Changing a nanobody against a Polyangium translational machinery protein

An isoleucine on one of the target's helices lay against two loops of the starting nanobody, a hydrophobic side chain among polar and charged neighbors. The target was a translational machinery protein from Polyangium, possibly a single domain of it. Every structure and binding effect described here was predicted by computation, and none was measured.

Target sequence: MNTRHAVVWLDHNEAHIFHLTPESYAGEVIKSPHAHTKLHRKAGPTASSGHAGEDQHYYHDVAEHLAGTEEILVVGPANAKIEFVRHLENHHHDLKSRVVAVETLDHPTDKEIAAHARTFFKREGTL

Starting nanobody, numbered sequentially along the chain: EVQLVESGGGLVQAGGSLRLSCVASGISDGLVAMAWYRQPPGNERDWVATIVFDLENYADSVKGRFTVSRDNAKNTLYLQMNSLEPEDTATYYCWDLERKIWGQGTLVTVSS

Co-folded model of the target and the binder:
Amino acid sequence: MNTRHAVVWLDHNEAHIFHLTPESYAGEVIKSPHAHTKLHRKAGPTASSGHAGEDQHYYHDVAEHLAGTEEILVVGPANAKIEFVRHLENHHHDLKSRVVAVETLDHPTDKEIAAHARTFFKREGTL
Amino acid sequence: EVQLVESGGGLVQAGGSLRLSCVASGISDGLVAMAWYRQPPGNERDWVATIVFDLENYADSVKGRFTVSRDNAKNTLYLQMNSLEPEDTATYYCWDLERKIWGQGTLVTVSS
Repeated sequence: MNTRHAVVWLDHNEAHIFHLTPESYAGEVIKSPHAHTKLHRKAGPTASSGHAGEDQHYYHDVAEHLAGTEEILVVGPANAKIEFVRHLENHHHDLKSRVVAVETLDHPTDKEIAAHARTFFKREGTL
Repeated sequence: EVQLVESGGGLVQAGGSLRLSCVASGISDGLVAMAWYRQPPGNERDWVATIVFDLENYADSVKGRFTVSRDNAKNTLYLQMNSLEPEDTATYYCWDLERKIWGQGTLVTVSS
């Protein structure tokens, strides 16, 4: 069941997605693909920037788990949140149009993510 | 090296308007994720507005009065401030969310 509101907190390693209801939330975690944990035999710095391709896979998986959501709040501590929105701009135009804000949120607990999102959506008058 | 320089601050009467600019130098890929903060005298920096791509968000205290925008051809972020109140008196800073750099600030003083 798709919800009207979701929040995703993400860094380059994992994403925490919460689909919000008026009373509760449903949470899930998406991990970056295992390719980041492999031992690499680097041929050259720019040539082994496989992180970009693996990041696109990761951001695609995150986008799939947000499909059908009407309003999405994107949060995170660093540049992954911006890279994710750029990924949506380039590859998921319909979902990009549903992102309502991008905010910095540094290493919160799951409860803190959900609480922040509830406060945000109540202020916007949509929750 | 990337630098942000704010300008456009000054003394303005309550009810007046002012437009702040934040010019970025040393960048080649545009201003994607930017914000305005303000620091009232003797207080911490408070969030004012954020623009990420075409998404704008505002603090409740400035909604309907302030507008954030940017011109990537000029690498410039703007804050249009209307219906200014004495409580808007602060040093205003721009912040680049992606590069994590602050500007040096521009002082806005709103007299009653």

That isoleucine was the target's Ile82, touched by the binder's Ala33 in CDR1 and Glu98 in CDR3. CDR2 reached from the same helix across to a loop and strand spanning target residues 99 to 102. Each candidate was compared with the parent sequence, meaning the best design up to that point.

The first candidate, A33L/E98S, gave a predicted loss. In the parent, the binder's Glu98 had formed a salt bridge with target Arg86 and a backbone hydrogen bond to Asn79. Serine lacks the charge for that bridge, and leucine needs more room than alanine beside target Ile82. The candidate had no reliable pose, so neither explanation could be checked, and it was set aside.

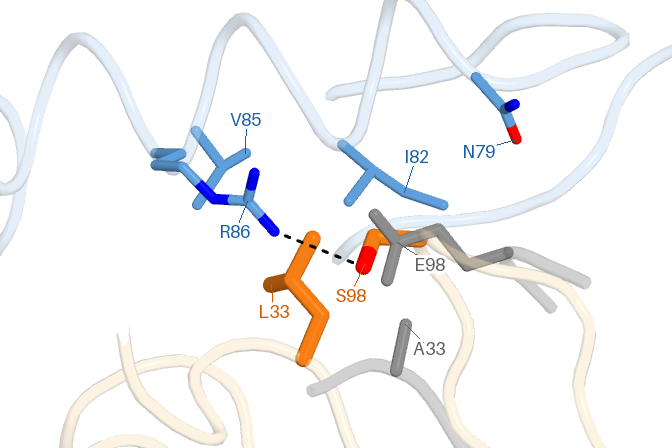
A33L/E98S with target Asn79, Ile82, Val85 and Arg86, showing old side chains in gray, new ones in orange and target residues in blue. These views use one predicted model apiece and draw its polar contacts as dashes; the text follows the consensus of the predictions, so the two can differ.

F53V/L97N was expected to be a weaker binder. The binder's Phe53 had rested on target Val85 and Arg86, while Leu97 only grazed Asn79 and Ile82. Valine offers much less surface than an aromatic ring, which may have mattered, but the new complex could not be modelled with confidence.

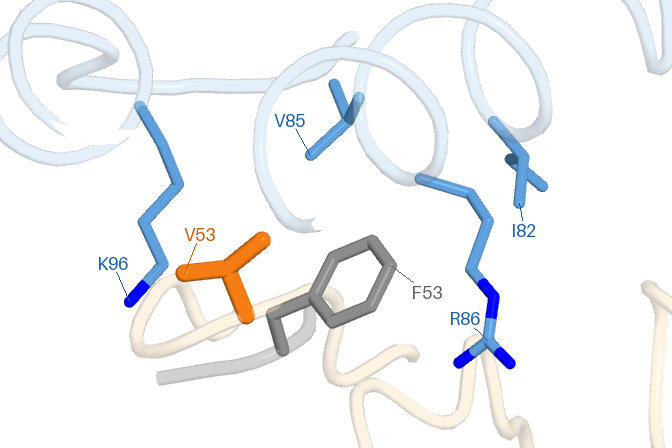
F53V beside target Ile82, Val85, Arg86 and Lys96.

The calculation disfavored A33P/E98T. Threonine could not reproduce the salt bridge from the binder's Glu98 to target Arg86, and proline at position 33 removed a backbone amide hydrogen and restricted the chain next to target Ile82. With the pose uncertain, either could have been responsible.

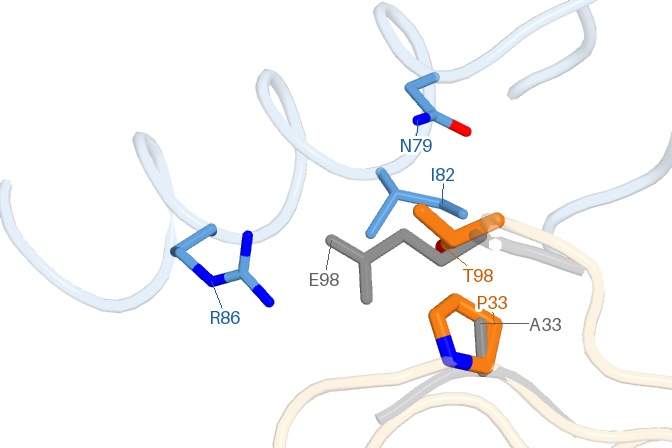
A33P/E98T laid onto the parent's pose, with target Asn79, Ile82 and Arg86.

For A33S/D54E, the predicted effect was negative. Serine added a hydroxyl where the binder's Ala33 had met the hydrocarbon of target Ile82. Glutamate kept the charge with which Asp54 had paired with target Lys96, but on a longer arm. These modest changes left no trustworthy pose to examine.

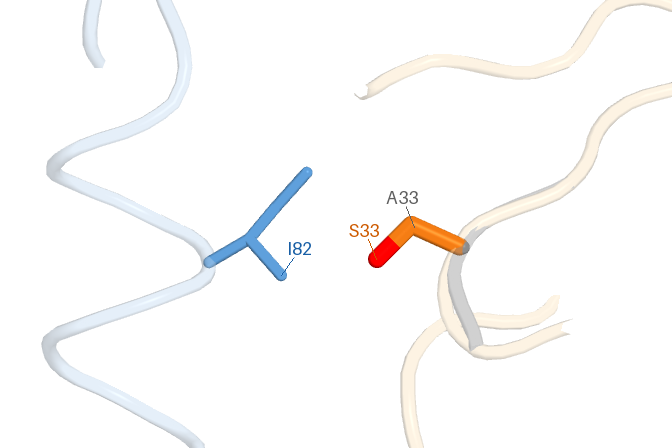
A33S laid onto the parent's pose, with target Ile82.

L55M/L97N produced a predicted loss. The binder's Leu55 had nestled against target Val99 and Val100. Methionine is also hydrophobic, though more flexible, and asparagine made the marginal contact at binder position 97 polar. No dependable pose emerged to separate their effects.

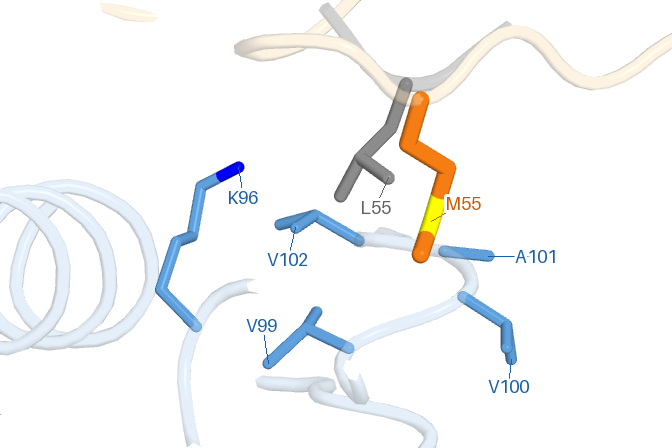
L55M laid onto the parent's pose, with target Lys96 and Val99 through Val102.

V52S/L55G was disfavored by the calculation. The binder's Val52 had touched target Val102, and Leu55 had covered target Val99 and Val100. Serine and glycine stripped hydrocarbon from both spots, plausibly leaving too little to cover the valines, although the candidate's placement was unresolved.

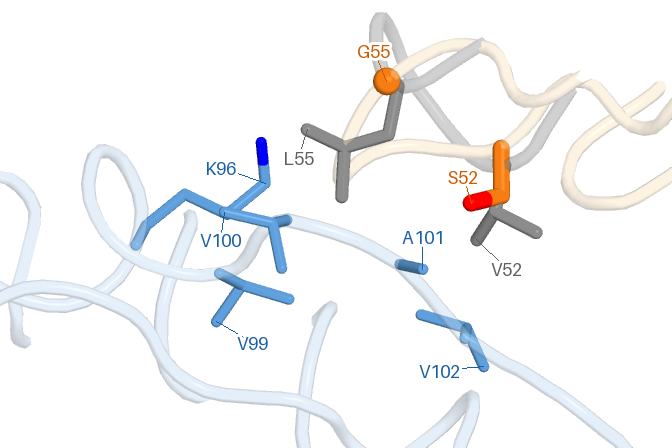
V52S/L55G laid onto the parent's pose, with target Lys96 and Val99 through Val102.

With V32I/F53V, weaker binding was expected. The binder's Val32 had only brushed target Ile82 and Arg86, whereas Phe53 lay against the helix. The pose was again uncertain. Valine at position 53 had now appeared in two losses, suggesting that the ring was useful, though it was never changed alone.

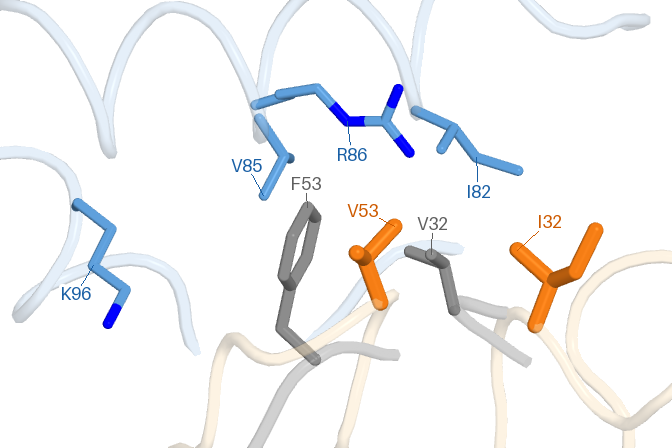
V32I/F53V with target Ile82, Val85, Arg86 and Lys96.

The predicted effect of F53Q/L55Y was negative. A polar amide replaced the binder's ring on target Val85 and Arg86, and a bulky phenol replaced the leucine on Val99 and Val100. Both might have fitted poorly, but there was no convincing model of the complex. The starting design remained the parent sequence.

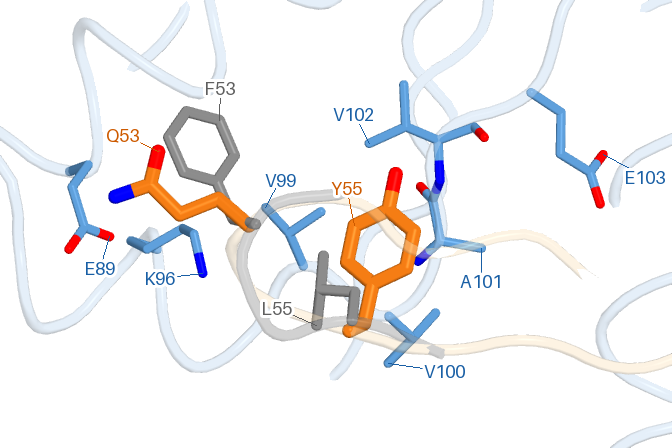
F53Q/L55Y laid onto the parent's pose, with target Glu89, Lys96 and Val99 through Glu103.

E98Q/R99E left predicted binding about the same. The binder's Gln98 lay against target Asn79 and Ile82, without glutamate's salt bridge to Arg86 or its backbone hydrogen bond, and the binder's Phe53 picked up contact with Ile82. Binder position 99 had no lasting contact before or after. The bridge therefore seemed dispensable, and its removal alone was a doubtful explanation for the losses with serine and threonine at position 98. Neither change was kept.

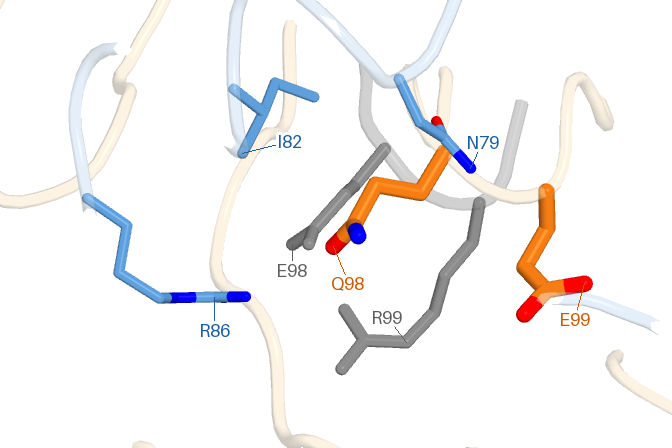
E98Q/R99E with target Asn79, Ile82 and Arg86.

N57L/K100R gave a large predicted gain. The binder's Asn57 had touched only target Ala101, but leucine spread over Val99, Val100 and Ala101, matching a nonpolar patch with a nonpolar side chain. The binder's Lys100 had hardly reached target Pro77 and Ala78, whereas arginine, with its broad guanidinium group, hydrogen-bonded to the Pro77 backbone and formed a salt bridge with Asp106.

The pose also shifted. The binder's framework Trp47 settled on target Ala101 and Phe120, and its Val52 reached Val85, which its Phe53 left. The salt bridges from binder Asp54 to target Lys96 and from binder Lys63 to target Glu124 disappeared. The gain could not be divided between the two changes, and both entered the parent sequence.

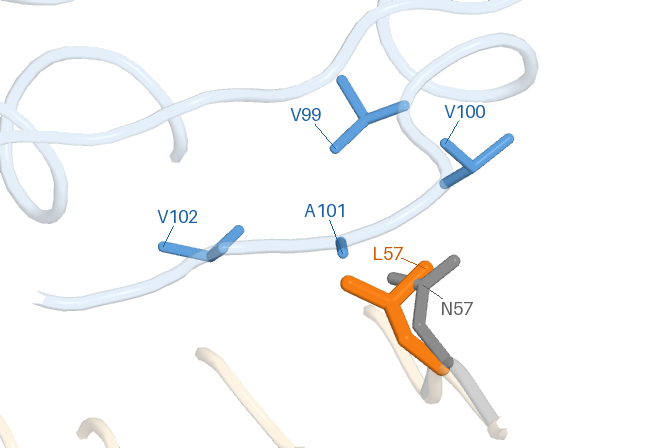
N57L with target Val99 through Val102, the old binder laid onto the new pose.

S28T/D54S was expected to be a stronger binder. In the shifted pose, the binder's Asp54 sat near target Glu89, one negative charge facing another. Serine removed that repulsion and hydrogen-bonded to both Glu89 and Lys96, with a backbone hydrogen bond to Glu89 as well. A hydroxyl can donate and accept, which suits a place between an acid and a base. Binder position 28 made no persistent contact in either form, so D54S was the likelier cause, though it was not isolated. Both changes were carried forward.

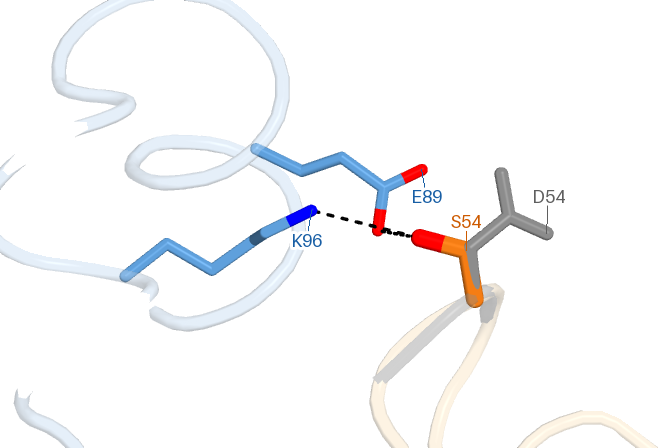
D54S with target Glu89 and Lys96.

F53W/R100H was roughly neutral in the calculation. The binder's Trp53 retained phenylalanine's contacts with target Ile82 and Arg86, added Val85 and hydrogen-bonded to the Ile82 backbone. Nearby, the binder's Val52 reached Ile82 and its Leu55 reached Val85. Histidine at binder position 100 kept the bond to the target's Pro77 backbone but lost the Asp106 salt bridge. The effects may have cancelled, or each may have been small, and the parent stayed unchanged.

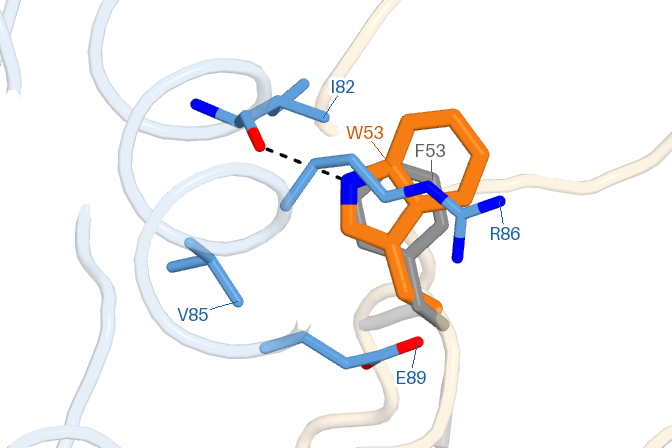
F53W with target Ile82, Val85, Arg86 and Glu89.

S54T/L55I brought a predicted loss. The binder's Thr54 still hydrogen-bonded to target Glu89 and pressed against it, but serine's backbone bond and its link to Lys96 were gone. Ile55 touched target Lys96 where leucine had touched Val99, and the binder's Glu98 came away from Ile82. Both new side chains branch close to the backbone, which may have disturbed this part of CDR2. The candidate was dropped.

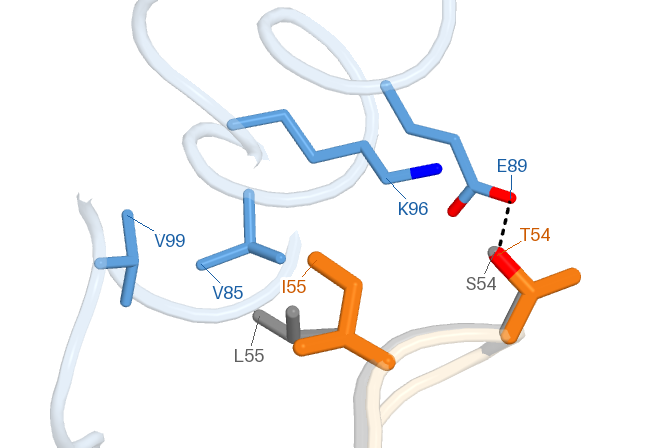
S54T/L55I with target Val85, Glu89, Lys96 and Val99.

For F53N/L57F, the predicted effect was strongly negative. The binder's Asn53 hydrogen-bonded to target Arg86 and Glu89 but gave up the ring's contact with Ile82. Phe57 covered the same target residues as leucine, plus Val102. Among other rearrangements, the binder's Ser54 lost its bond to target Lys96, Leu55 moved from Val99 to Glu89, and Asp60 left Glu124. Exposed hydrogen bonds compete with water and may have been a poor exchange for hydrophobic cover, or the ring at position 57 may have displaced its neighbors. Neither change was retained.

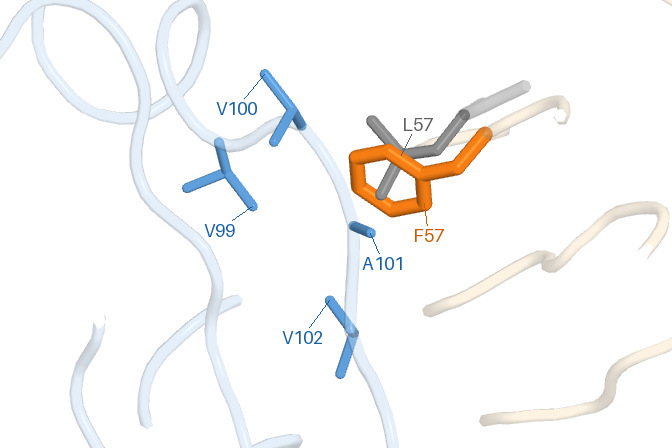
L57F with target Val99 through Val102.

The calculation favored V52I/W95Y. With one more carbon, the binder's Ile52 kept valine's contacts with target Val85 and Val102 and extended to Ile82, spanning helix and strand. The binder's Phe53 regained target Val85, although Leu55 lost Val99. Tyr95, like the tryptophan it replaced, lay against target Thr104 and hydrogen-bonded to it. Better filling at position 52 was the more visible explanation, but the changes were only tried together. This pair joined the parent sequence.

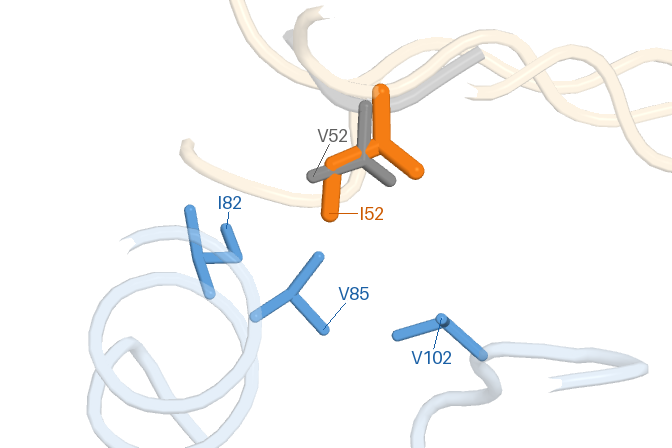
V52I with target Ile82, Val85 and Val102.

L55Y/L57Q was expected to be a much weaker binder. The binder's Leu55 had by now been resting on target Lys96. Tyrosine reached across Lys96 and Val99 through Val102, hydrogen-bonding to Lys96 and the Val99 backbone, while Gln57 abandoned leucine's nonpolar patch to bond with target Glu103. The pose moved, taking the binder's Trp47 off target Ala101 and Phe120 and its Ile52 off Ile82. The tyrosine's broad contacts apparently did not repay the packing lost elsewhere, and the parent was kept.

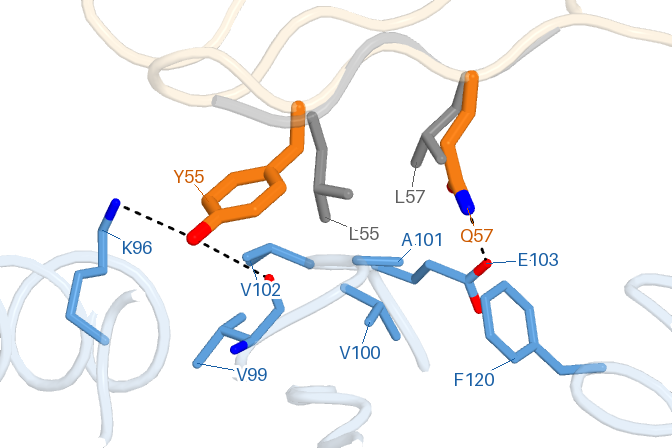
L55Y/L57Q with target Lys96, Val99 through Glu103 and Phe120, the old binder laid onto the new pose.

A large predicted loss came with L55Y/Y95L. Leucine at binder position 95 could not supply tyrosine's side-chain hydrogen bond to target Thr104, and Tyr55 added bulk beside target Lys96. No credible pose was obtained, so the cause remained open. Every candidate containing Tyr55 had been disfavored, though always alongside another change.

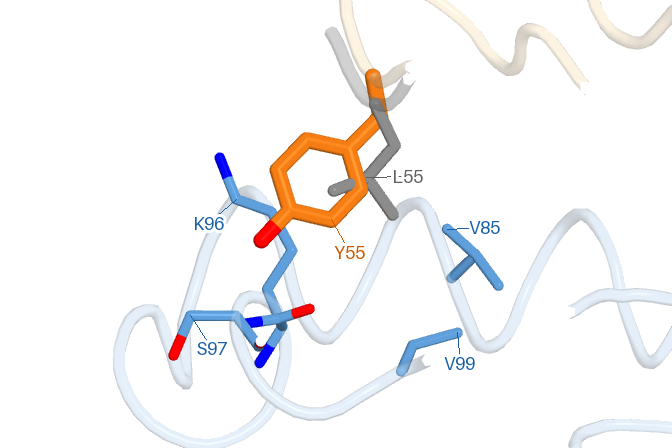
L55Y laid onto the parent's pose, with target Val85, Lys96, Ser97 and Val99.

The best design overall carried S28T/V52I/D54S/N57L/W95Y/K100R. It had a confidently modelled interface and a large predicted gain over the start.

Final nanobody: EVQLVESGGGLVQAGGSLRLSCVASGITDGLVAMAWYRQPPGNERDWVATIIFSLELYADSVKGRFTVSRDNAKNTLYLQMNSLEPEDTATYYCYDLERRIWGQGTLVTVSS

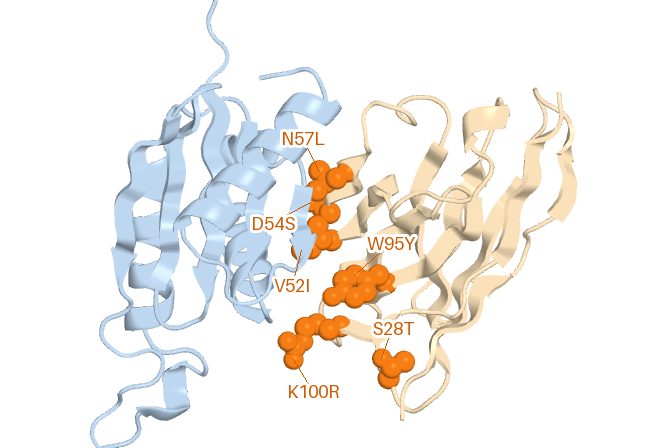
The whole final complex, with the target in pale blue, the binder in pale orange and side chains that differ from the start as orange spheres.

The predictions favored a binder that covered the target's hydrophobic surface with side chains of fitting size. Isoleucine at binder position 52 spanned target Ile82, Val85 and Val102, an aromatic ring at 53 lay along the helix, and leucine at 57 covered Val99 through Ala101. The binder's Trp47 on target Ala101 and Phe120, Leu97 on Val102, Leu55 on Lys96, and Ala33 and Glu98 on Ile82 completed the packing.

Around that surface, the predictions favored well-placed hydrogen bonds: a small, neutral serine at binder position 54 between target Glu89 and Lys96, tyrosine at 95 against Thr104, and arginine at 100 reaching the Pro77 backbone. Salt bridges seemed less important, since even that arginine's bridge to Asp106 was absent from the final model. With the caution that all changes came in pairs, the calculations argued against an acid beside target Glu89 and against small or polar replacements at binder positions 52 and 53. They also disfavored exchanging the binder's leucines at 55 and 57 for aromatic or polar side chains, even where those made new contacts.